# Antibody recognition of a lipoyl-binding domain

The target was a lipoyl-binding domain-containing protein from Betaproteobacteria: MNNDKLLLTKDHIWIKPLEGNHIQVGVSDYAQDLLGDIVFIELKENEQISSGDPFGVIESVKTASDLVSPCDLKITRINSELLDNLTDVNDRPYESWICEVEALSSYETMSIDEYEKLVG

The starting antibody Fv, numbered sequentially along each chain, was: VH: QVQLVQSGAEVRKPGASVTVSCKTSGYNSTKQNIVWVRQAPGQGLEWMGVIIPISGVTYFAQKFKGRVTLTRDTSTSTVFMELSSLRSDDTAIYYCARRILSESIGWFLIGDSFWGQGTLVTVSS VL: DIVMTQSPLSLPVTPGEAASISCRSSQSLLSKYGYNFLDWYLQKPGQSPQLLIYLASNRATGVPHRFSGSGSGTEFTLKISRVEAEDVGVYYCMQFRDLFTFGQGTKVEIK

All structures and binding outcomes described here were computed rather than measured.

## The H3 and L1 loops

The starting antibody served as the template for heavy I105->T, heavy L109->D and light F96->W. Heavy I105 had nestled among target H12, A31, L35, I58 and S65, while heavy L109 met target L34 and light F96 held target K62. The variant showed essentially unchanged predicted binding and was set aside. Both new heavy residues disengaged, while the light tryptophan kept its hold. Heavy W107 settled against target H12 and A31, perhaps compensating.

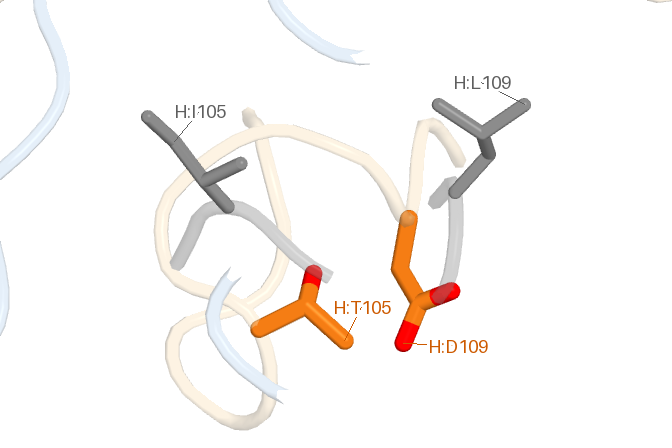
Heavy I105->T and L109->D are overlaid on the new pose, old side chains gray and new ones orange, with no target residue (otherwise blue) near enough to draw. In every panel, a dashed line is a polar contact in that particular model; the description keeps to bonds found in a majority of the models.

Light S31->R and Y33->F came next. The serine had hydrogen-bonded to target D33, and the tyrosine to target D29 and E116. Predicted engagement of the target waned. The arginine formed a salt bridge with target D33, but the phenylalanine kept only part of the ring's packing and none of the hydrogen bonds, a loss that may have outweighed the new ion pair.

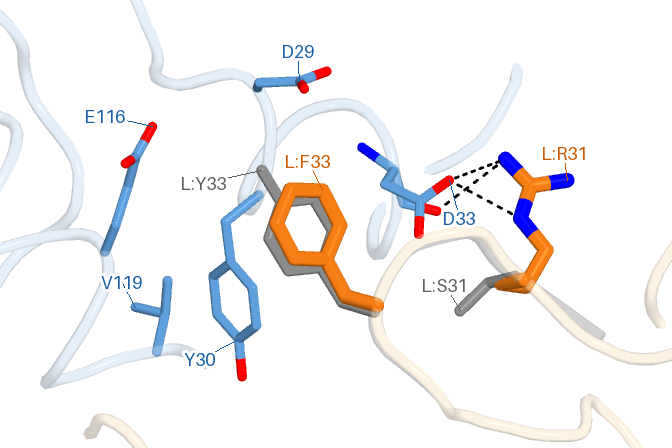
Light Y33->F and S31->R are shown with target D29, Y30, D33 and E116.

## H2 and the light-chain aromatics

Heavy S55->E and E103->Y were combined with light F37->W. Heavy S55 had touched target F40 and hydrogen-bonded to target E59, heavy E103 had grazed target A64 and S65, and light F37 had rested on target L34 and K62. The substitutions appeared to impair modelled binding. The tyrosine reached target L35 and S65, but the tryptophan lost target L34 and heavy E55 made no lasting contact. Repulsion from target E59 may have compounded the loss of serine's hydrogen bonds.

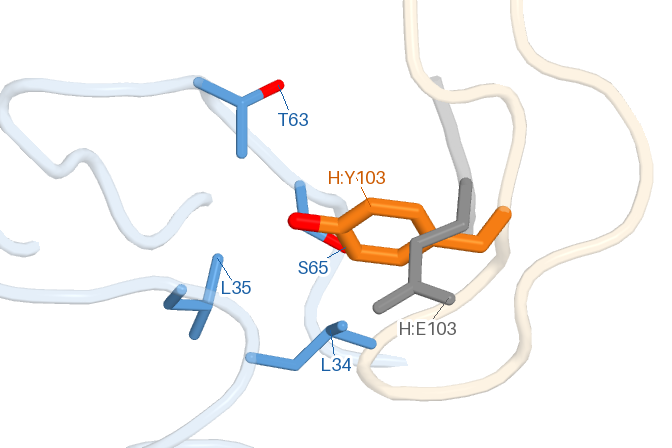
Heavy E103->Y is shown with target L34, L35, T63 and S65.

Another design carried light S31->E, Y35->F and F100->L. The serine had bonded to target D33, the tyrosine had bonded to target Y30 and leaned on target L34, and the phenylalanine had skimmed target V61. With these in place, the antibody was expected to bind far worse. Light F35 retained its packing without the hydrogen bond, but light E31 set a negative charge beside target D33, and neighbouring light K32 and Y33 lost hydrogen bonds. Repulsion plausibly unsettled the loop.

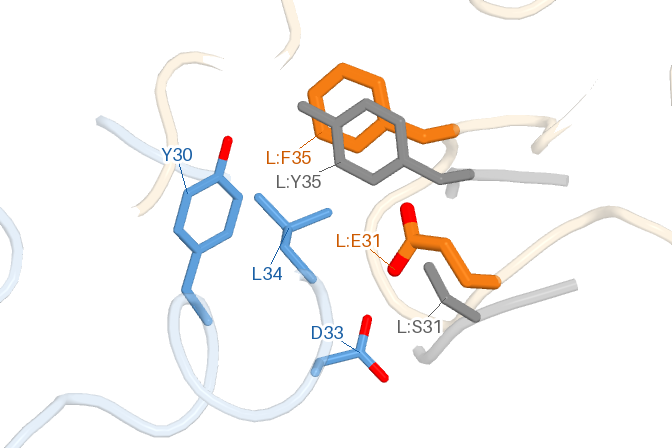
Light Y35->F and S31->E are shown with target Y30, D33 and L34.

Heavy S55->K, heavy E103->R and light F100->N replaced the serine bonded to target E59 and residues at the fringes of target A64, S65 and V61. The variant showed poorer predicted binding. The pose shifted, the lysine and asparagine found no stable partners, and the arginine only brushed target G52 and D66. Even a complementary charge failed to engage target E59, suggesting that serine's size and bonding geometry mattered more.

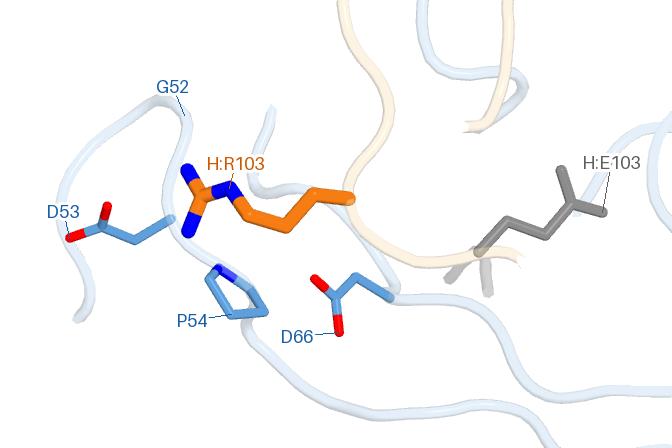
Heavy E103->R is overlaid on the new pose near target G52, D53, P54 and D66.

## The heavy-chain loops

Heavy Q32->T, R99->Q and I105->T were made together. The glutamine had lightly touched target T63 and A64 and the arginine target K62, whereas the isoleucine had occupied the patch around target H12 and A31. The substitutions appeared to have little effect on computed binding. None of the new residues made more than glancing contact. Heavy W107 again met target H12, possibly offsetting the missing isoleucine.

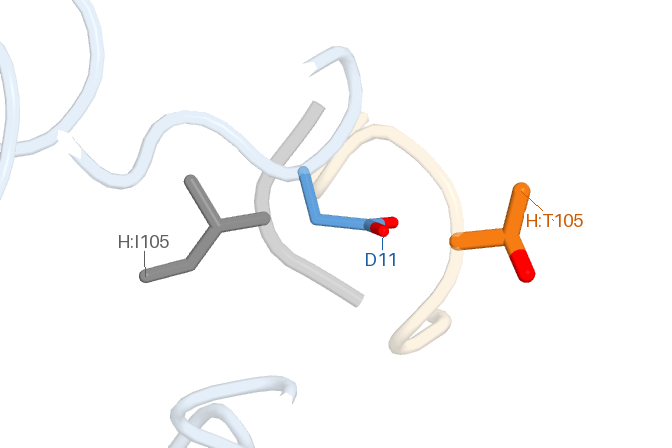
Heavy I105->T is overlaid on the new pose beside target D11.

Heavy I52->K, L101->A and E103->T followed. The isoleucine had lain against target V39 and E59, while the others had skirted target L34 and the stretch from K62 to S65. Modelled engagement weakened. The lysine bonded to the backbone of target S60 and V61, but heavy N33 lost its bond to target S60 and light F96 its bond to target K62. The new bonds may have come at the expense of the existing network.

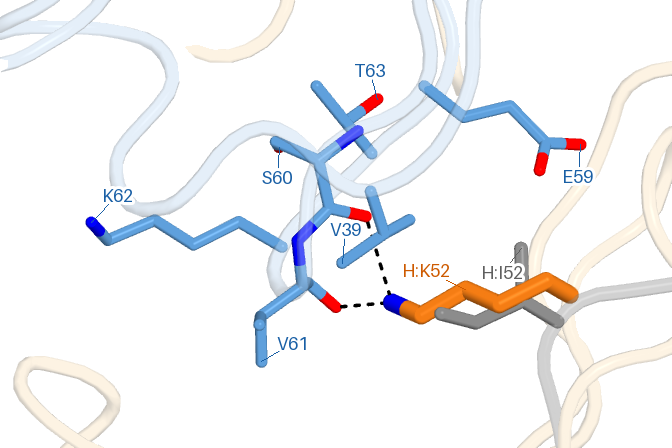
Heavy I52->K is shown with target V39 and E59 through T63.

## The loops facing target H12 and D33

Heavy E103->G removed a side chain lying loosely by target A64 and S65, while light S31->K replaced the serine bonded to target D33. With this pair, the antibody was predicted to bind worse. The lysine formed a salt bridge with that aspartate, but light Y33 lost hydrogen bonds to target D33 and E116. A long side chain probably fitted poorly here, whatever its charge.

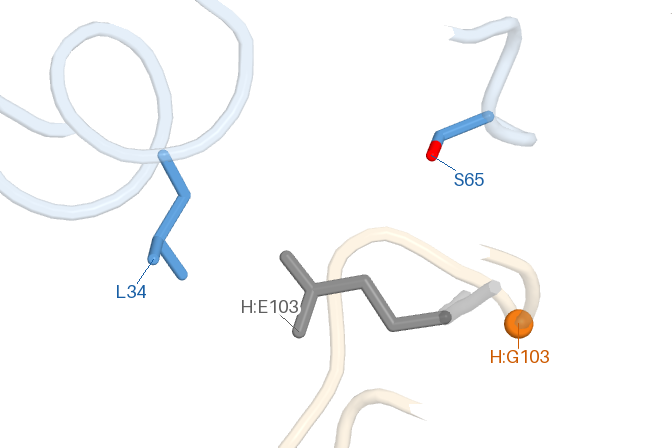
Heavy E103->G is shown with target L34 and S65.

Heavy I105->V shortened the residue on the target's H12 and A31 patch, and light L99->M changed one at the edge of target V61. The variant showed about the same predicted binding. The valine left the patch, while the methionine settled on target V61 and heavy I54 reached target V57. These gains may have balanced the loss.

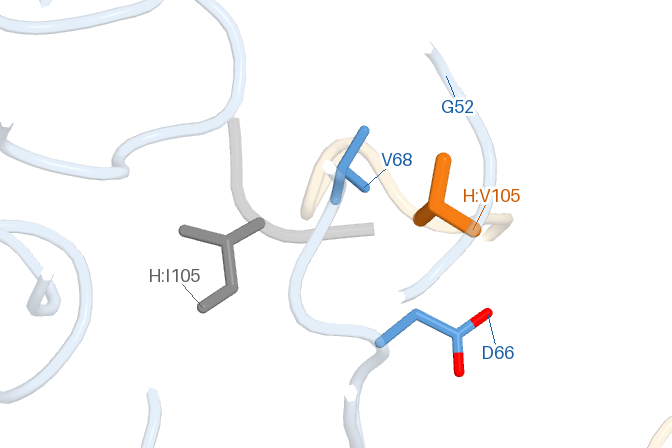
Heavy I105->V is overlaid on the new pose near target G52, D66 and V68.

Heavy G106->Q was paired with light Y33->L. The glycine backbone had bonded to target H12, and the tyrosine had spanned target D29, Y30, D33, E116 and V119. The pair appeared to impair modelled binding severely. The leucine retained only target D29 and D33, the glutamine made no lasting contact, and heavy I105 slipped off target H12 and A31. Loosening both loops at once could explain the size of the decline.

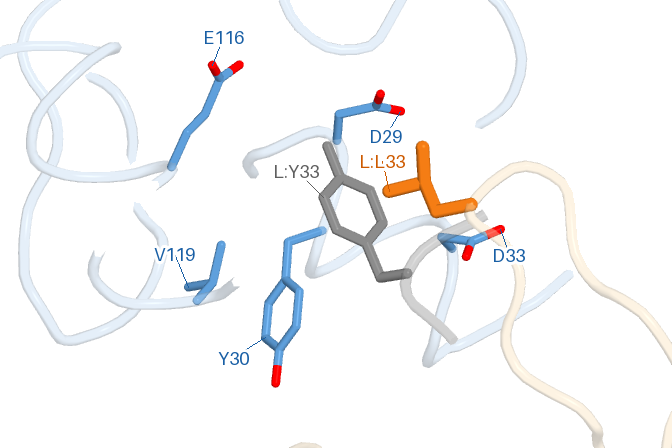
Light Y33->L is shown with target D29, Y30, D33, E116 and V119.

Heavy W107->R accompanied light S31->Y. In the template, the tryptophan only grazed target K10 and H12, and the serine bonded to target D33. Predicted engagement fell sharply. The arginine found no partner. The tyrosine lay against target D33 and L34 and bonded to target K62, but light Y33 lost its bond to target E116 and light F96 its bond to target K62. The added bulk may have disturbed these neighbours.

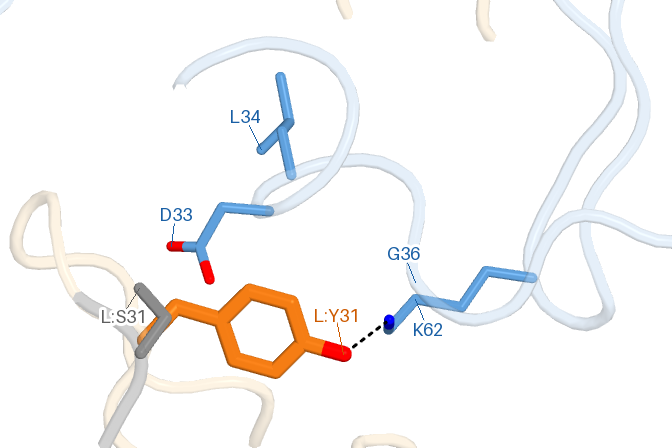
Light S31->Y is shown with target D33, L34, G36 and K62.

Heavy W107->G and light Y35->F removed, respectively, the ring near target K10 and H12 and the hydroxyl bonded to target Y30. With both in place, the antibody was expected to bind better, and it became the template. Light F35 stayed against target Y30 and L34, and the glycine made no stable contact. Heavy I54 gained target V57, while heavy K31 lost its salt bridge to target D66. These contacts did not readily explain the gain, although glycine may have let H3 relax.

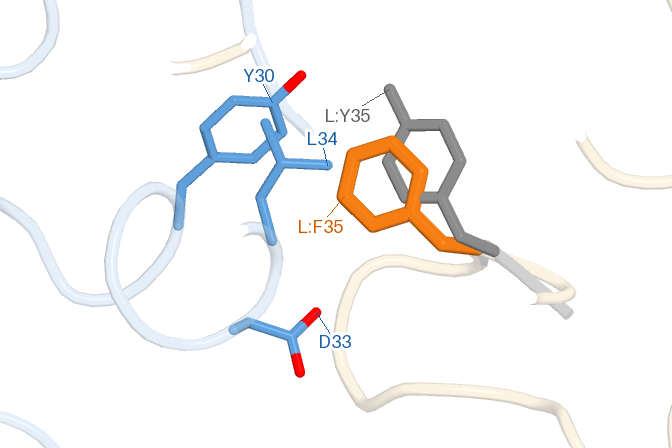
Light Y35->F is shown with target Y30, D33 and L34.

## H2 and H3 across the target surface

The new template received heavy V57->L, E103->L and I105->S. The valine had lacked a stable contact, the glutamate had shared a backbone hydrogen bond with target D66 despite their like charges, and the isoleucine had covered the target's H12 and A31 patch. The variant showed better predicted binding, and all three substitutions were carried forward. Heavy L57 reached target V39, heavy L103 lay against target H12, Y30 and A31, and heavy S105 bonded to target K10 and D11. H3 had apparently rearranged, with leucine taking over part of the patch, serine facing polar groups and a repulsion removed. No single substitution could be credited.

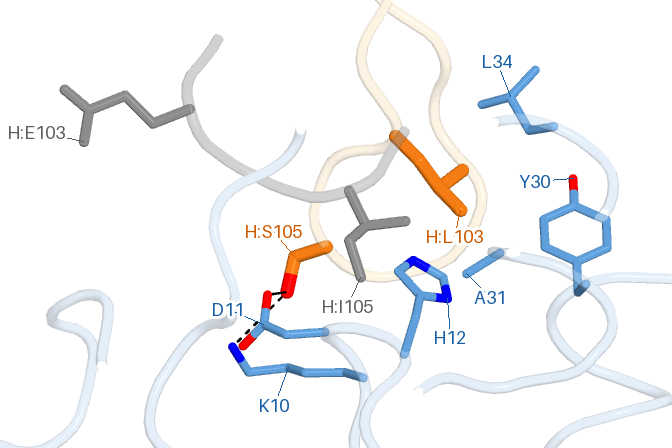
Heavy I105->S and E103->L are overlaid on the new pose with target K10, D11, H12, Y30 and A31.

Heavy S55->W and light F35->L were then introduced. The serine had touched target F40 and bonded to target E59, and the phenylalanine had covered target Y30, D33 and L34. Computed engagement dropped steeply. The tryptophan kept only target F40 and the leucine only target Y30, while heavy I54 lost its backbone bond to target E59. Lost hydrogen bonds and thinner coverage of the target helix probably both contributed.

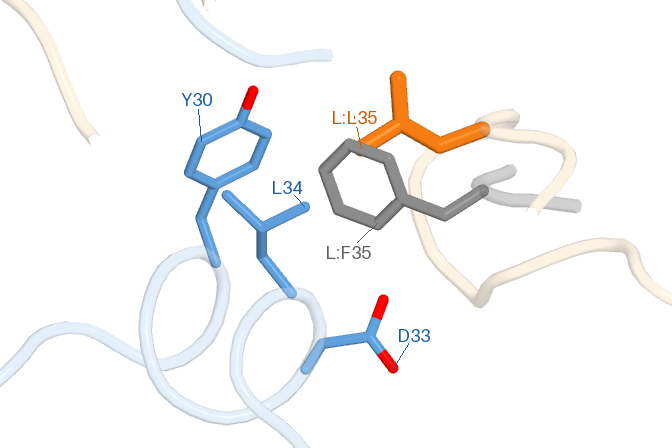
Light F35->L is shown with target Y30, D33 and L34.

Heavy I52->L and I100->T were joined by light F96->S. Heavy I52 had rested on target E59 and V61, heavy I100 had no lasting partner, and light F96 had held target K62. The substitutions appeared to leave predicted binding much the same, and the template was retained. The leucine preserved the isoleucine's contacts, as suited a similar hydrophobe, and the threonine remained unengaged. Hydrogen bonds to target K62 were lost, and the contacts did not reveal why this cost so little.

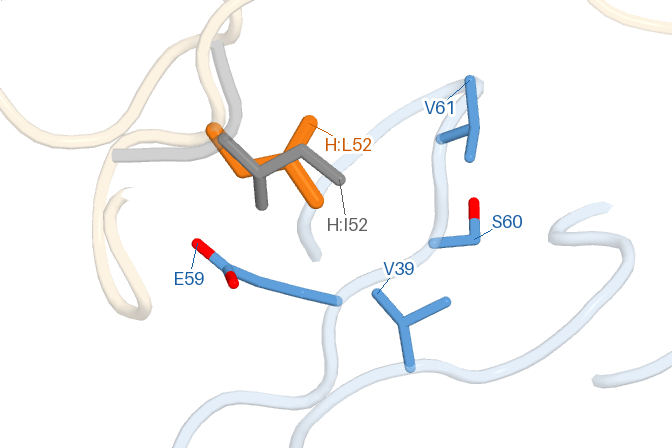
Heavy I52->L is shown with target V39, E59, S60 and V61.

## The whole interface

The best design carried heavy V57->L, E103->L, I105->S and W107->G with light Y35->F. It had a confidently modelled interface and was predicted to bind far better than the starting antibody.

Its sequence was: VH: QVQLVQSGAEVRKPGASVTVSCKTSGYNSTKQNIVWVRQAPGQGLEWMGVIIPISGLTYFAQKFKGRVTLTRDTSTSTVFMELSSLRSDDTAIYYCARRILSLSSGGFLIGDSFWGQGTLVTVSS VL: DIVMTQSPLSLPVTPGEAASISCRSSQSLLSKYGFNFLDWYLQKPGQSPQLLIYLASNRATGVPHRFSGSGSGTEFTLKISRVEAEDVGVYYCMQFRDLFTFGQGTKVEIK

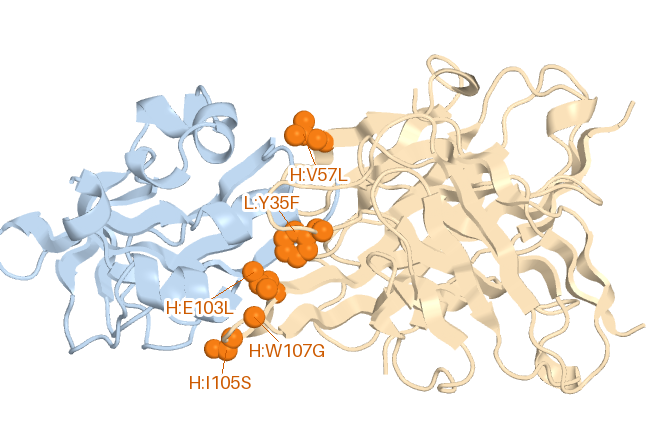
The final complex is shown with the target pale blue, the antibody pale orange and the side chains that differ from the start as orange spheres.

Because substitutions always came in groups, the preferences at single positions remained inferences. Along the target's acidic helix, the predictions favored small, polar light S31 beside target D33, light K32 paired with target D29, and light Y33 bonding to target D29 and E116. Light position 35 seemed to need an aromatic ring against target Y30 and L34, but no hydroxyl.

On the heavy chain, they favored S55 bonded to target E59, with aliphatic residues at positions 52, 54 and 57 covering target V39, F40 and V61. Heavy N33 and light F96 and R97 held the target's S60 to K62 turn, although the grip on K62 tolerated loosening. In H3, the preferred combination was leucine at 103 against target H12, Y30 and A31, serine at 105 toward target K10 and D11, and glycines at 106 and 107.

The predictions disfavored every design that put a large or charged residue at light 31 or heavy 55, replaced light Y33 or placed lysine at heavy 52. Near this target's acidic groups, they preferred well-seated hydroxyls to long basic side chains, even when those formed salt bridges.